# Substitutions at a nanobody interface with polyhydroxyalkanoic acid synthase

The starting design was a 118-residue nanobody (VHH) modelled against a mostly helical patch of polyhydroxyalkanoic acid synthase from Betaproteobacteria, whose sequence here may represent a single domain. All structures and binding outcomes were computational predictions, and none was measured.

Target sequence: MSIQIRHSHNKSQEEARKLAEQVAEQMKNEFAMEYRWDGDVLNFQRPGVSGQLMLPPGEVVMDVKLGFLLSAMKPRIEGEVRKFLTQQFG

Starting design: EVQLVESGGGLVQPGGSLRLSCAASDYTDSIASTGWYRQAPGKGREFVAAIHSDGSTNYADSVKGRFTISRDNSKNTVYLQMNSLRAEDTAVYYCAAVVDGRGIRIYWGQGTQVTVSS

Residues are numbered sequentially along each chain, not by an antibody scheme. The target's L69 lay at the centre of the site, surrounded by the binder's Y37 (framework), A50 (CDR2), and V98 and I106 (CDR3). On one side, the binder's F47 and N58 met target F68, and its H52 met target A72. On the other, CDR3 covered target R46, L70, M73, R76 and I77, with its D100 forming a salt bridge to R76.

## CDR3 and its surroundings

Round 1 introduced I106W in CDR3, and predicted binding was weaker. The isoleucine had rested against target R46, L69 and L70, whereas the tryptophan variant could not be placed reliably on the target. The larger ring may have been hard to accommodate in the loop as it then stood. The starting design was retained.

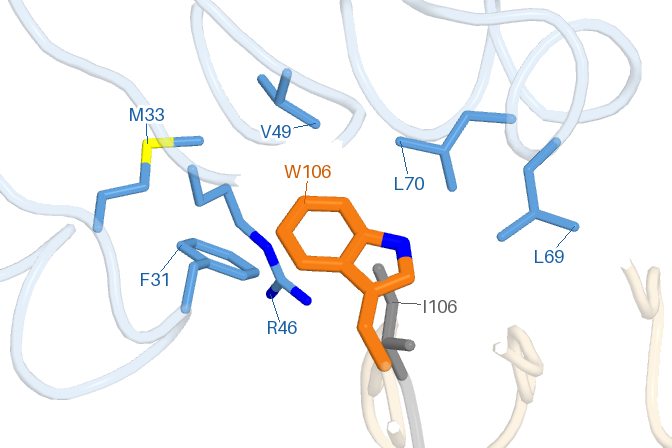
I106W is shown near target R46, L69 and L70, with the old side chain gray, the new one orange and target residues blue. Each close-up shows one of several predicted models, with close polar atoms joined by dashes; the description keeps to bonds found in a majority of the models.

In round 2, S56Q+R102D+G103A+I106W was predicted to be beneficial and became the best design so far. W106 kept the isoleucine's partners and also reached target G48. Two previously unengaged CDR3 positions approached target R76, D102 through a backbone hydrogen bond and A103 only marginally, while CDR2 position 56 still made no lasting contact. The binder's S33 gained packing and a hydrogen bond with target L69, and its Y37 reached target P47. Removing a positive charge near R76 plausibly helped, but no single substitution could be credited. Evidently the effect of tryptophan depended on the substitutions accompanying it.

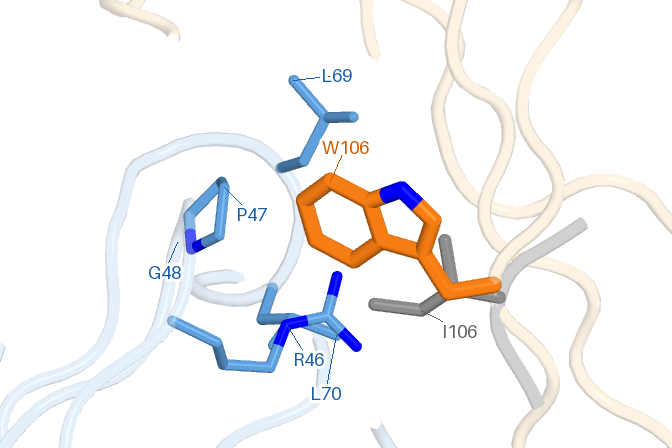
I106W is shown with target R46, P47, G48, L69 and L70.

Round 3 applied G35A+D102K+A103L+W106P, which made predicted binding much weaker. No dependable binding mode emerged. In CDR3, proline removed the ring spanning target R46, G48, L69 and L70, while lysine and leucine put positive charge and bulk near target R76. In CDR1, alanine added a methyl group where glycine had grazed target L69. Any of these could have contributed.

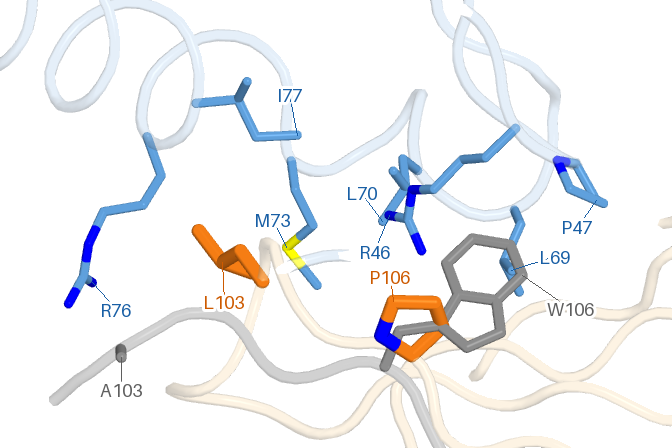
W106P and A103L appear with target residues including R46, L69, L70 and R76.

The round 4 set, N58Y+A96I+V98F+D100F, was predicted to be strongly deleterious. N58 in CDR2 had contacted target F68, and A96 and V98 in CDR3 had bordered target L69. All three grew larger, and D100F removed the charge that paired with target R76. Crowding and loss of the salt bridge were likely causes, although the complex was too uncertain to show new contacts.

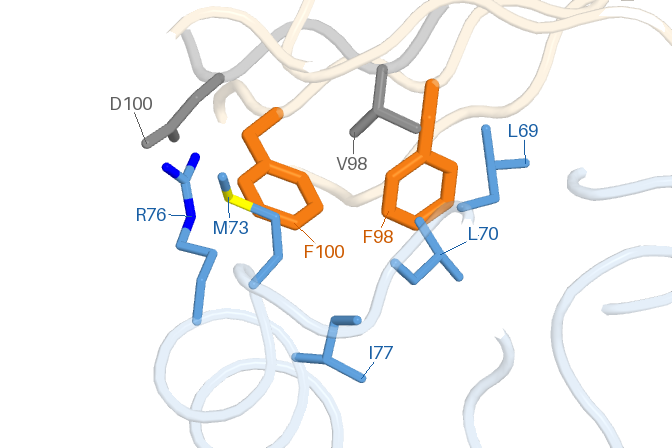
V98F and D100F are drawn with target L69, L70, M73, R76 and I77.

## CDR2 and CDR1 around target F68 and L69

Round 5 tested I51D in CDR2 and gave weaker predicted binding. Neither residue engaged the target consistently, but the binder's Y37 and F47 lost their contact with target L69 as its H52 gained one. Position 51 usually faces the nanobody core, so a charge there may have disturbed the neighbouring binding surface.

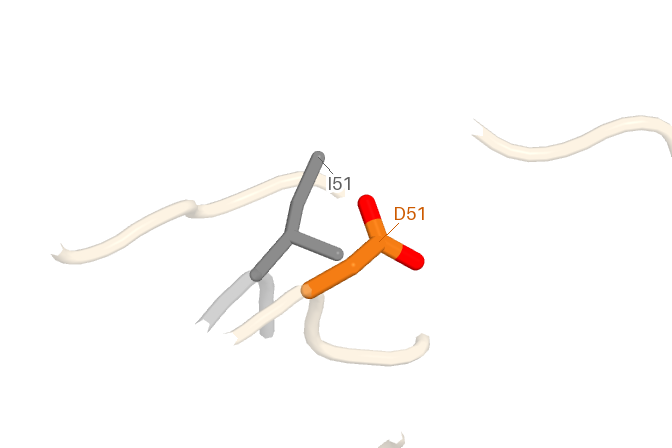
I51D is shown with no target residue close enough to be drawn.

With A50G in CDR2, round 6 strengthened predicted binding, and the substitution was carried forward into the best design so far. Alanine had pressed against target L69, whereas glycine only brushed F68 and L69. The binder's H52 now lay against target F68 and hydrogen-bonded to its backbone, and its Y37 exchanged contact with L69 for a hydrogen bond to the backbone of target G48. Removing the methyl group apparently let the surfaces settle into a better fit.

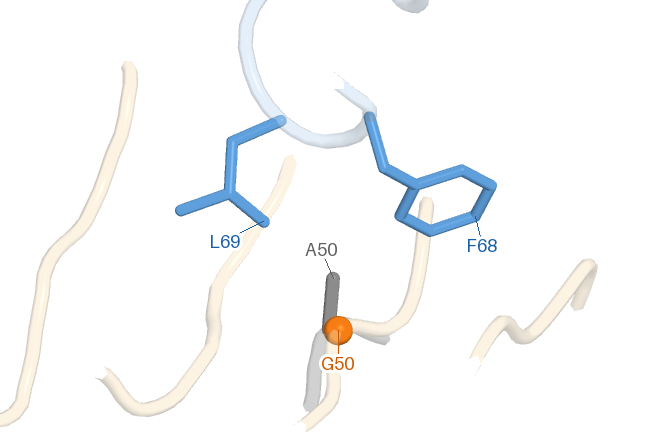
A50G is shown beside target F68 and L69.

Round 7 combined S33F+G50S+I51F+I104D, and predicted binding was far weaker. The variant had no well-defined position on the target. S33F in CDR1 removed the hydroxyl suited to bonding with the backbone of target L69, and both CDR2 substitutions added bulk near F68 and L69. I104D put a charge where CDR3 had covered target M73, R76 and I77, probably a poor match for the two nonpolar residues.

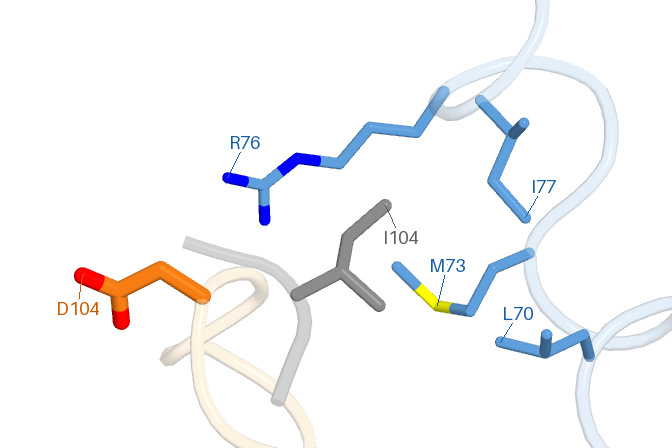
I104D, laid onto the earlier design's pose, is shown with target L70, M73, R76 and I77.

In round 8, A32V+T34I+G50A+A103T was predicted to be highly deleterious. In CDR1, V32 preserved the contact with target M73 and I34 lost a faint one with target L69, while CDR3 position 103 stayed marginal to target R76. With A50 back against L69, the binder's Y37 and H52 lost the hydrogen bonds gained in round 6. This reversal implicated G50A, although the other substitutions may have added to the loss.

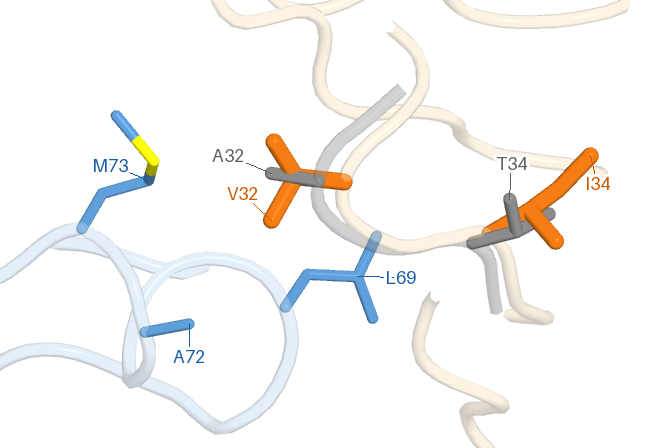
A32V and T34I appear beside target L69, A72 and M73.

Round 9 made I51A, which was predicted to be neutral and was not retained. Like isoleucine, alanine only skimmed target F68 and L69, and a new contact between framework R45 and target P47 brought no evident benefit. The penalty in round 5 therefore seemed to reflect aspartate's charge more than the loss of isoleucine's bulk.

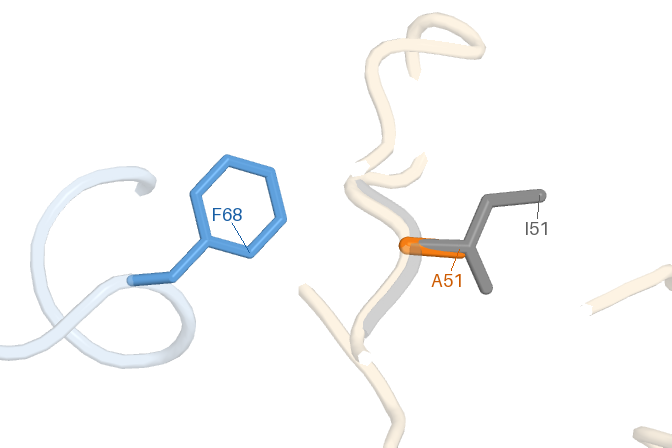
I51A is drawn near target F68.

## The target's R46–G48 edge and the adjoining helical face

After W106Q in round 10, predicted binding was weaker. Tryptophan had lain across target R46, G48, L69 and L70, but glutamine made only glancing contacts in that area, and the hydrogen bond from binder Y37 to G48 disappeared. A flexible polar side chain in CDR3 seemed a poor replacement for the broad ring.

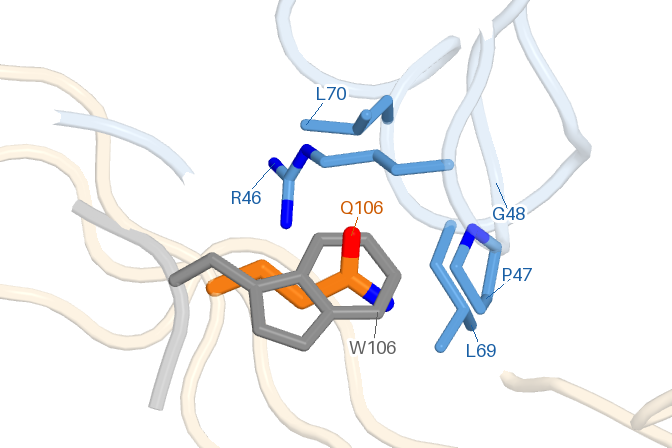
W106Q is shown with target R46, P47, G48, L69 and L70.

Round 11 placed G50D in CDR2 and was predicted to be deleterious. Aspartate engaged target F68 and L69 more closely than glycine had, even hydrogen-bonding to the L69 backbone. However, the binder lost the A32 contact with target M73, the H52 packing with F68 and the Y37 bond to target G48. The local gains apparently came at the expense of the wider fit.

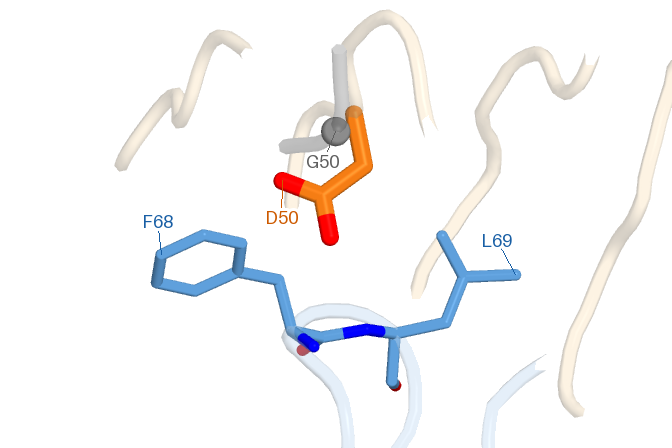
G50D appears next to target F68 and L69.

In round 12, T34A left predicted binding essentially unchanged and was not adopted. Both side chains at this CDR1 position were peripheral to target L69, and no other contact changed, suggesting that threonine contributed little to the interface.

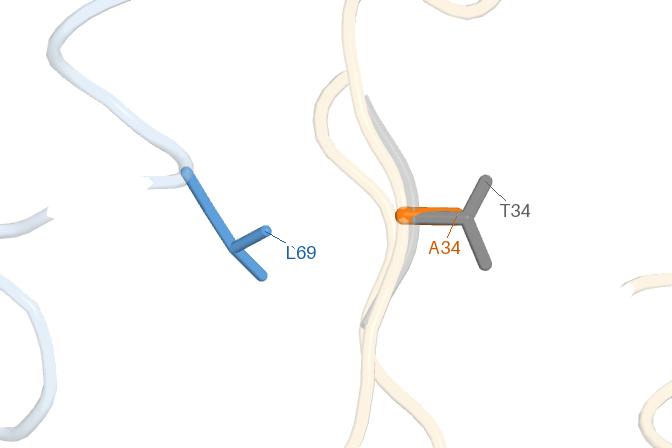
T34A is shown near target L69.

Round 13 introduced G50E+I51P+H52Y+A103L, with much weaker predicted binding as the result. No credible complex was obtained. H52 in CDR2 had contacted target F68 and A72 and hydrogen-bonded to S71 and the F68 backbone, an arrangement that tyrosine was unlikely to reproduce. Glutamate may also have crowded target L69, and proline may have distorted the strand. Their effects could not be separated from that of leucine near target R76.

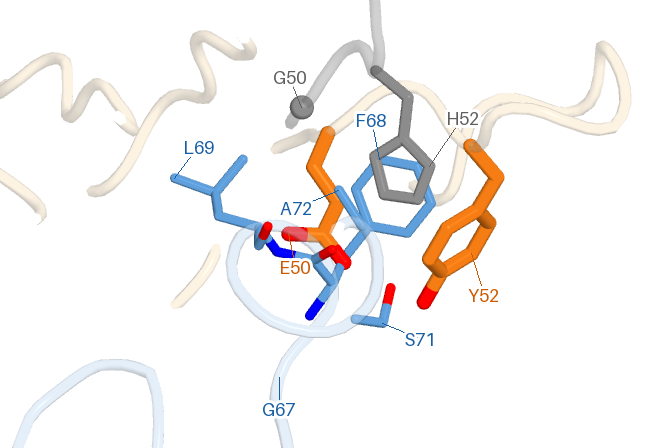
H52Y and G50E, superimposed on the earlier design's pose, are shown with target G67, F68, L69, S71 and A72.

The round 14 substitution, G50L, was predicted to be strongly deleterious. Leucine settled against target F68 and L69, and the binder's Y37 and A96 gained contacts with L69. Yet its S33 lost packing there, and the hydrogen bonds from Y37 to target G48 and from H52 to target F68 were broken. Even a hydrophobic side chain facing hydrophobic partners appeared to act as a wedge.

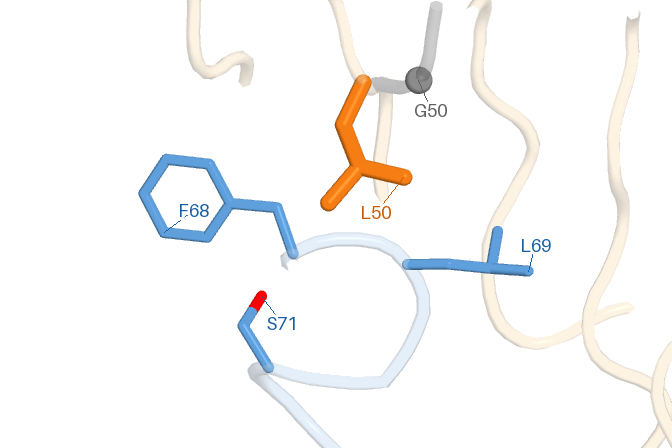
G50L is drawn with target F68, L69 and S71.

## The three CDRs around target L69 and M73

Round 15 tested S33V+I51T+A96I+I104L, and predicted binding became much weaker. The variant's placement was unresolved. Valine could not supply the CDR1 serine's side-chain hydrogen bonding near target L69, and the substitutions at 51 and 96 altered residues on the fringe of the same leucine. I104L reshaped the CDR3 side chain covering target M73, R76 and I77. Which change mattered most remained unknown.

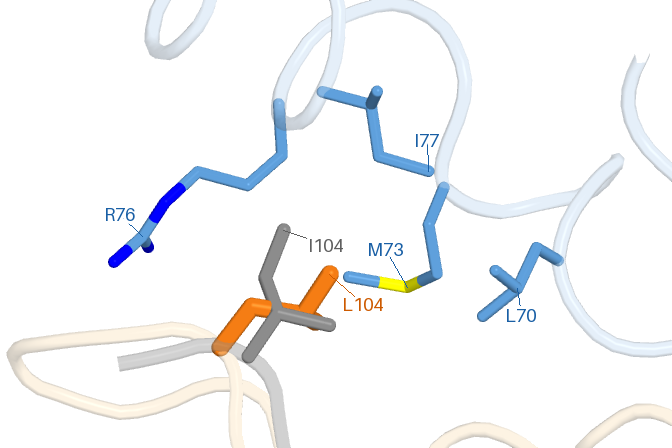
I104L appears with target L70, M73, R76 and I77.

For A32M+S33L+H52W+D102E in round 16, the predicted effect was severely deleterious. The modelling yielded no trustworthy arrangement of the two proteins. The binder's A32, S33 and H52 had fitted against target M73, L69 and F68, respectively, so enlarging all three may have held CDR1 and CDR2 away from the helices. D102E conserved the charge at a CDR3 position that had bonded to target R76 through the backbone.

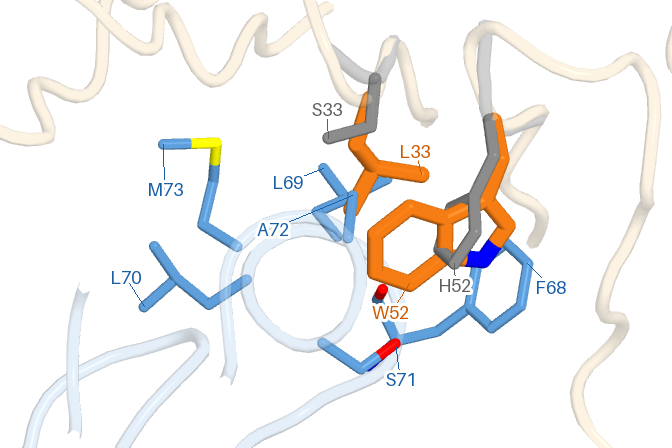
H52W and S33L, overlaid on the earlier design's pose, are shown with target residues F68 through M73.

Round 17 made the CDR3 reversion W106I, which weakened predicted binding. Of the tryptophan's partners on the target, R46, G48, L69 and L70, isoleucine retained only L70. This reversed the preference seen in round 1 and suggested that the ring's wider reach paid off only in the altered background.

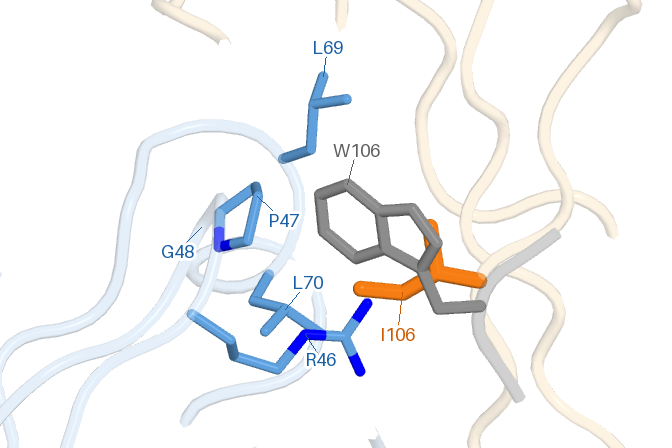
W106I is shown beside target R46, P47, G48, L69 and L70.

In round 18, T34I in CDR1 was predicted to be neutral and was not kept. Isoleucine, like threonine, made only slight contact with target L69. This agreed with round 12 and indicated that T34I alone did not account for the loss in round 8.

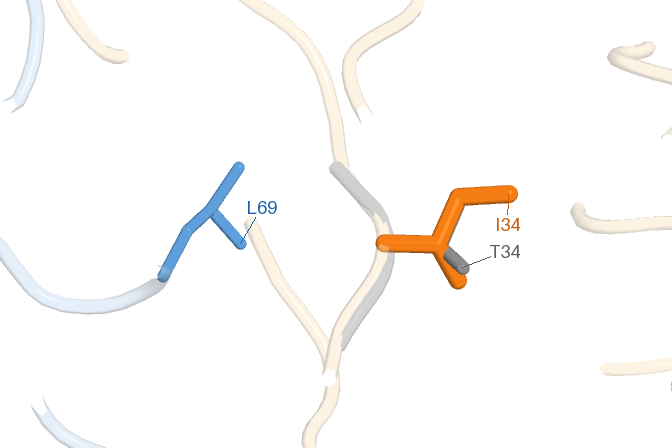
T34I is drawn near target L69.

Round 19 introduced G50F in CDR2, and predicted binding was far weaker. Glycine had left room for target F68 and L69, whereas the phenylalanine variant could not be positioned with any certainty. The ring was probably too large for that space, in keeping with the other side chains tried there.

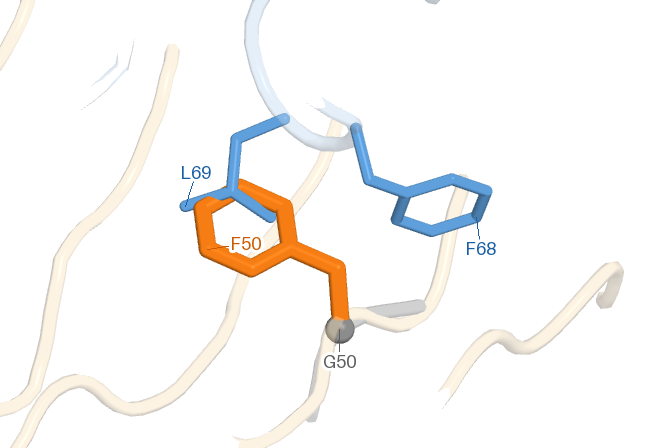
G50F, laid onto the earlier design's pose, is shown with target F68 and L69.

## The whole interface

The best design overall came from round 6 and carried A50G+S56Q+R102D+G103A+I106W. Its predicted binding was much stronger than that of the starting design, although the interface was modelled with only moderate confidence.

Final design: EVQLVESGGGLVQPGGSLRLSCAASDYTDSIASTGWYRQAPGKGREFVAGIHSDGQTNYADSVKGRFTISRDNSKNTVYLQMNSLRAEDTAVYYCAAVVDGDAIRWYWGQGTQVTVSS

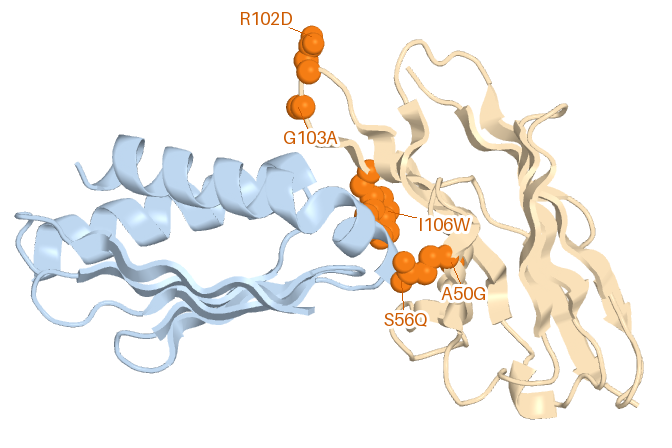
The final complex is shown with the target pale blue, the binder pale orange and the side chains that differ from the start as orange spheres.

The predictions favored a binder that enclosed target F68 and L69 while leaving them room. On the binder, this meant glycine at 50, a small hydrogen-bonding serine at 33 and histidine at 52, with F47, Q56, N58 and V98 completing the enclosure. Aromatic side chains at binder positions 37, 106 and 108 covered the target's R46–G48 edge, although tryptophan at 106 was favored only alongside the other retained substitutions. Target M73 and I77 were matched by the binder's nonpolar I104, with A32 also meeting M73. Target R76 was held by an acidic stretch of CDR3, through a salt bridge from D100 and backbone hydrogen bonds from G101 and D102.

Binder position 34 tolerated alanine or isoleucine, and position 51 tolerated alanine. The predictions disfavored every side chain tested at 50, especially large hydrophobic ones, as well as aspartate at 51 and smaller replacements for the established W106. Combinations that enlarged residues at 33 or 52, removed the charge at 100 or added one at 104 also fared poorly, though those effects were not isolated. Extra contact at one position tended not to help when it cost the surrounding hydrogen bonds to the target's backbone.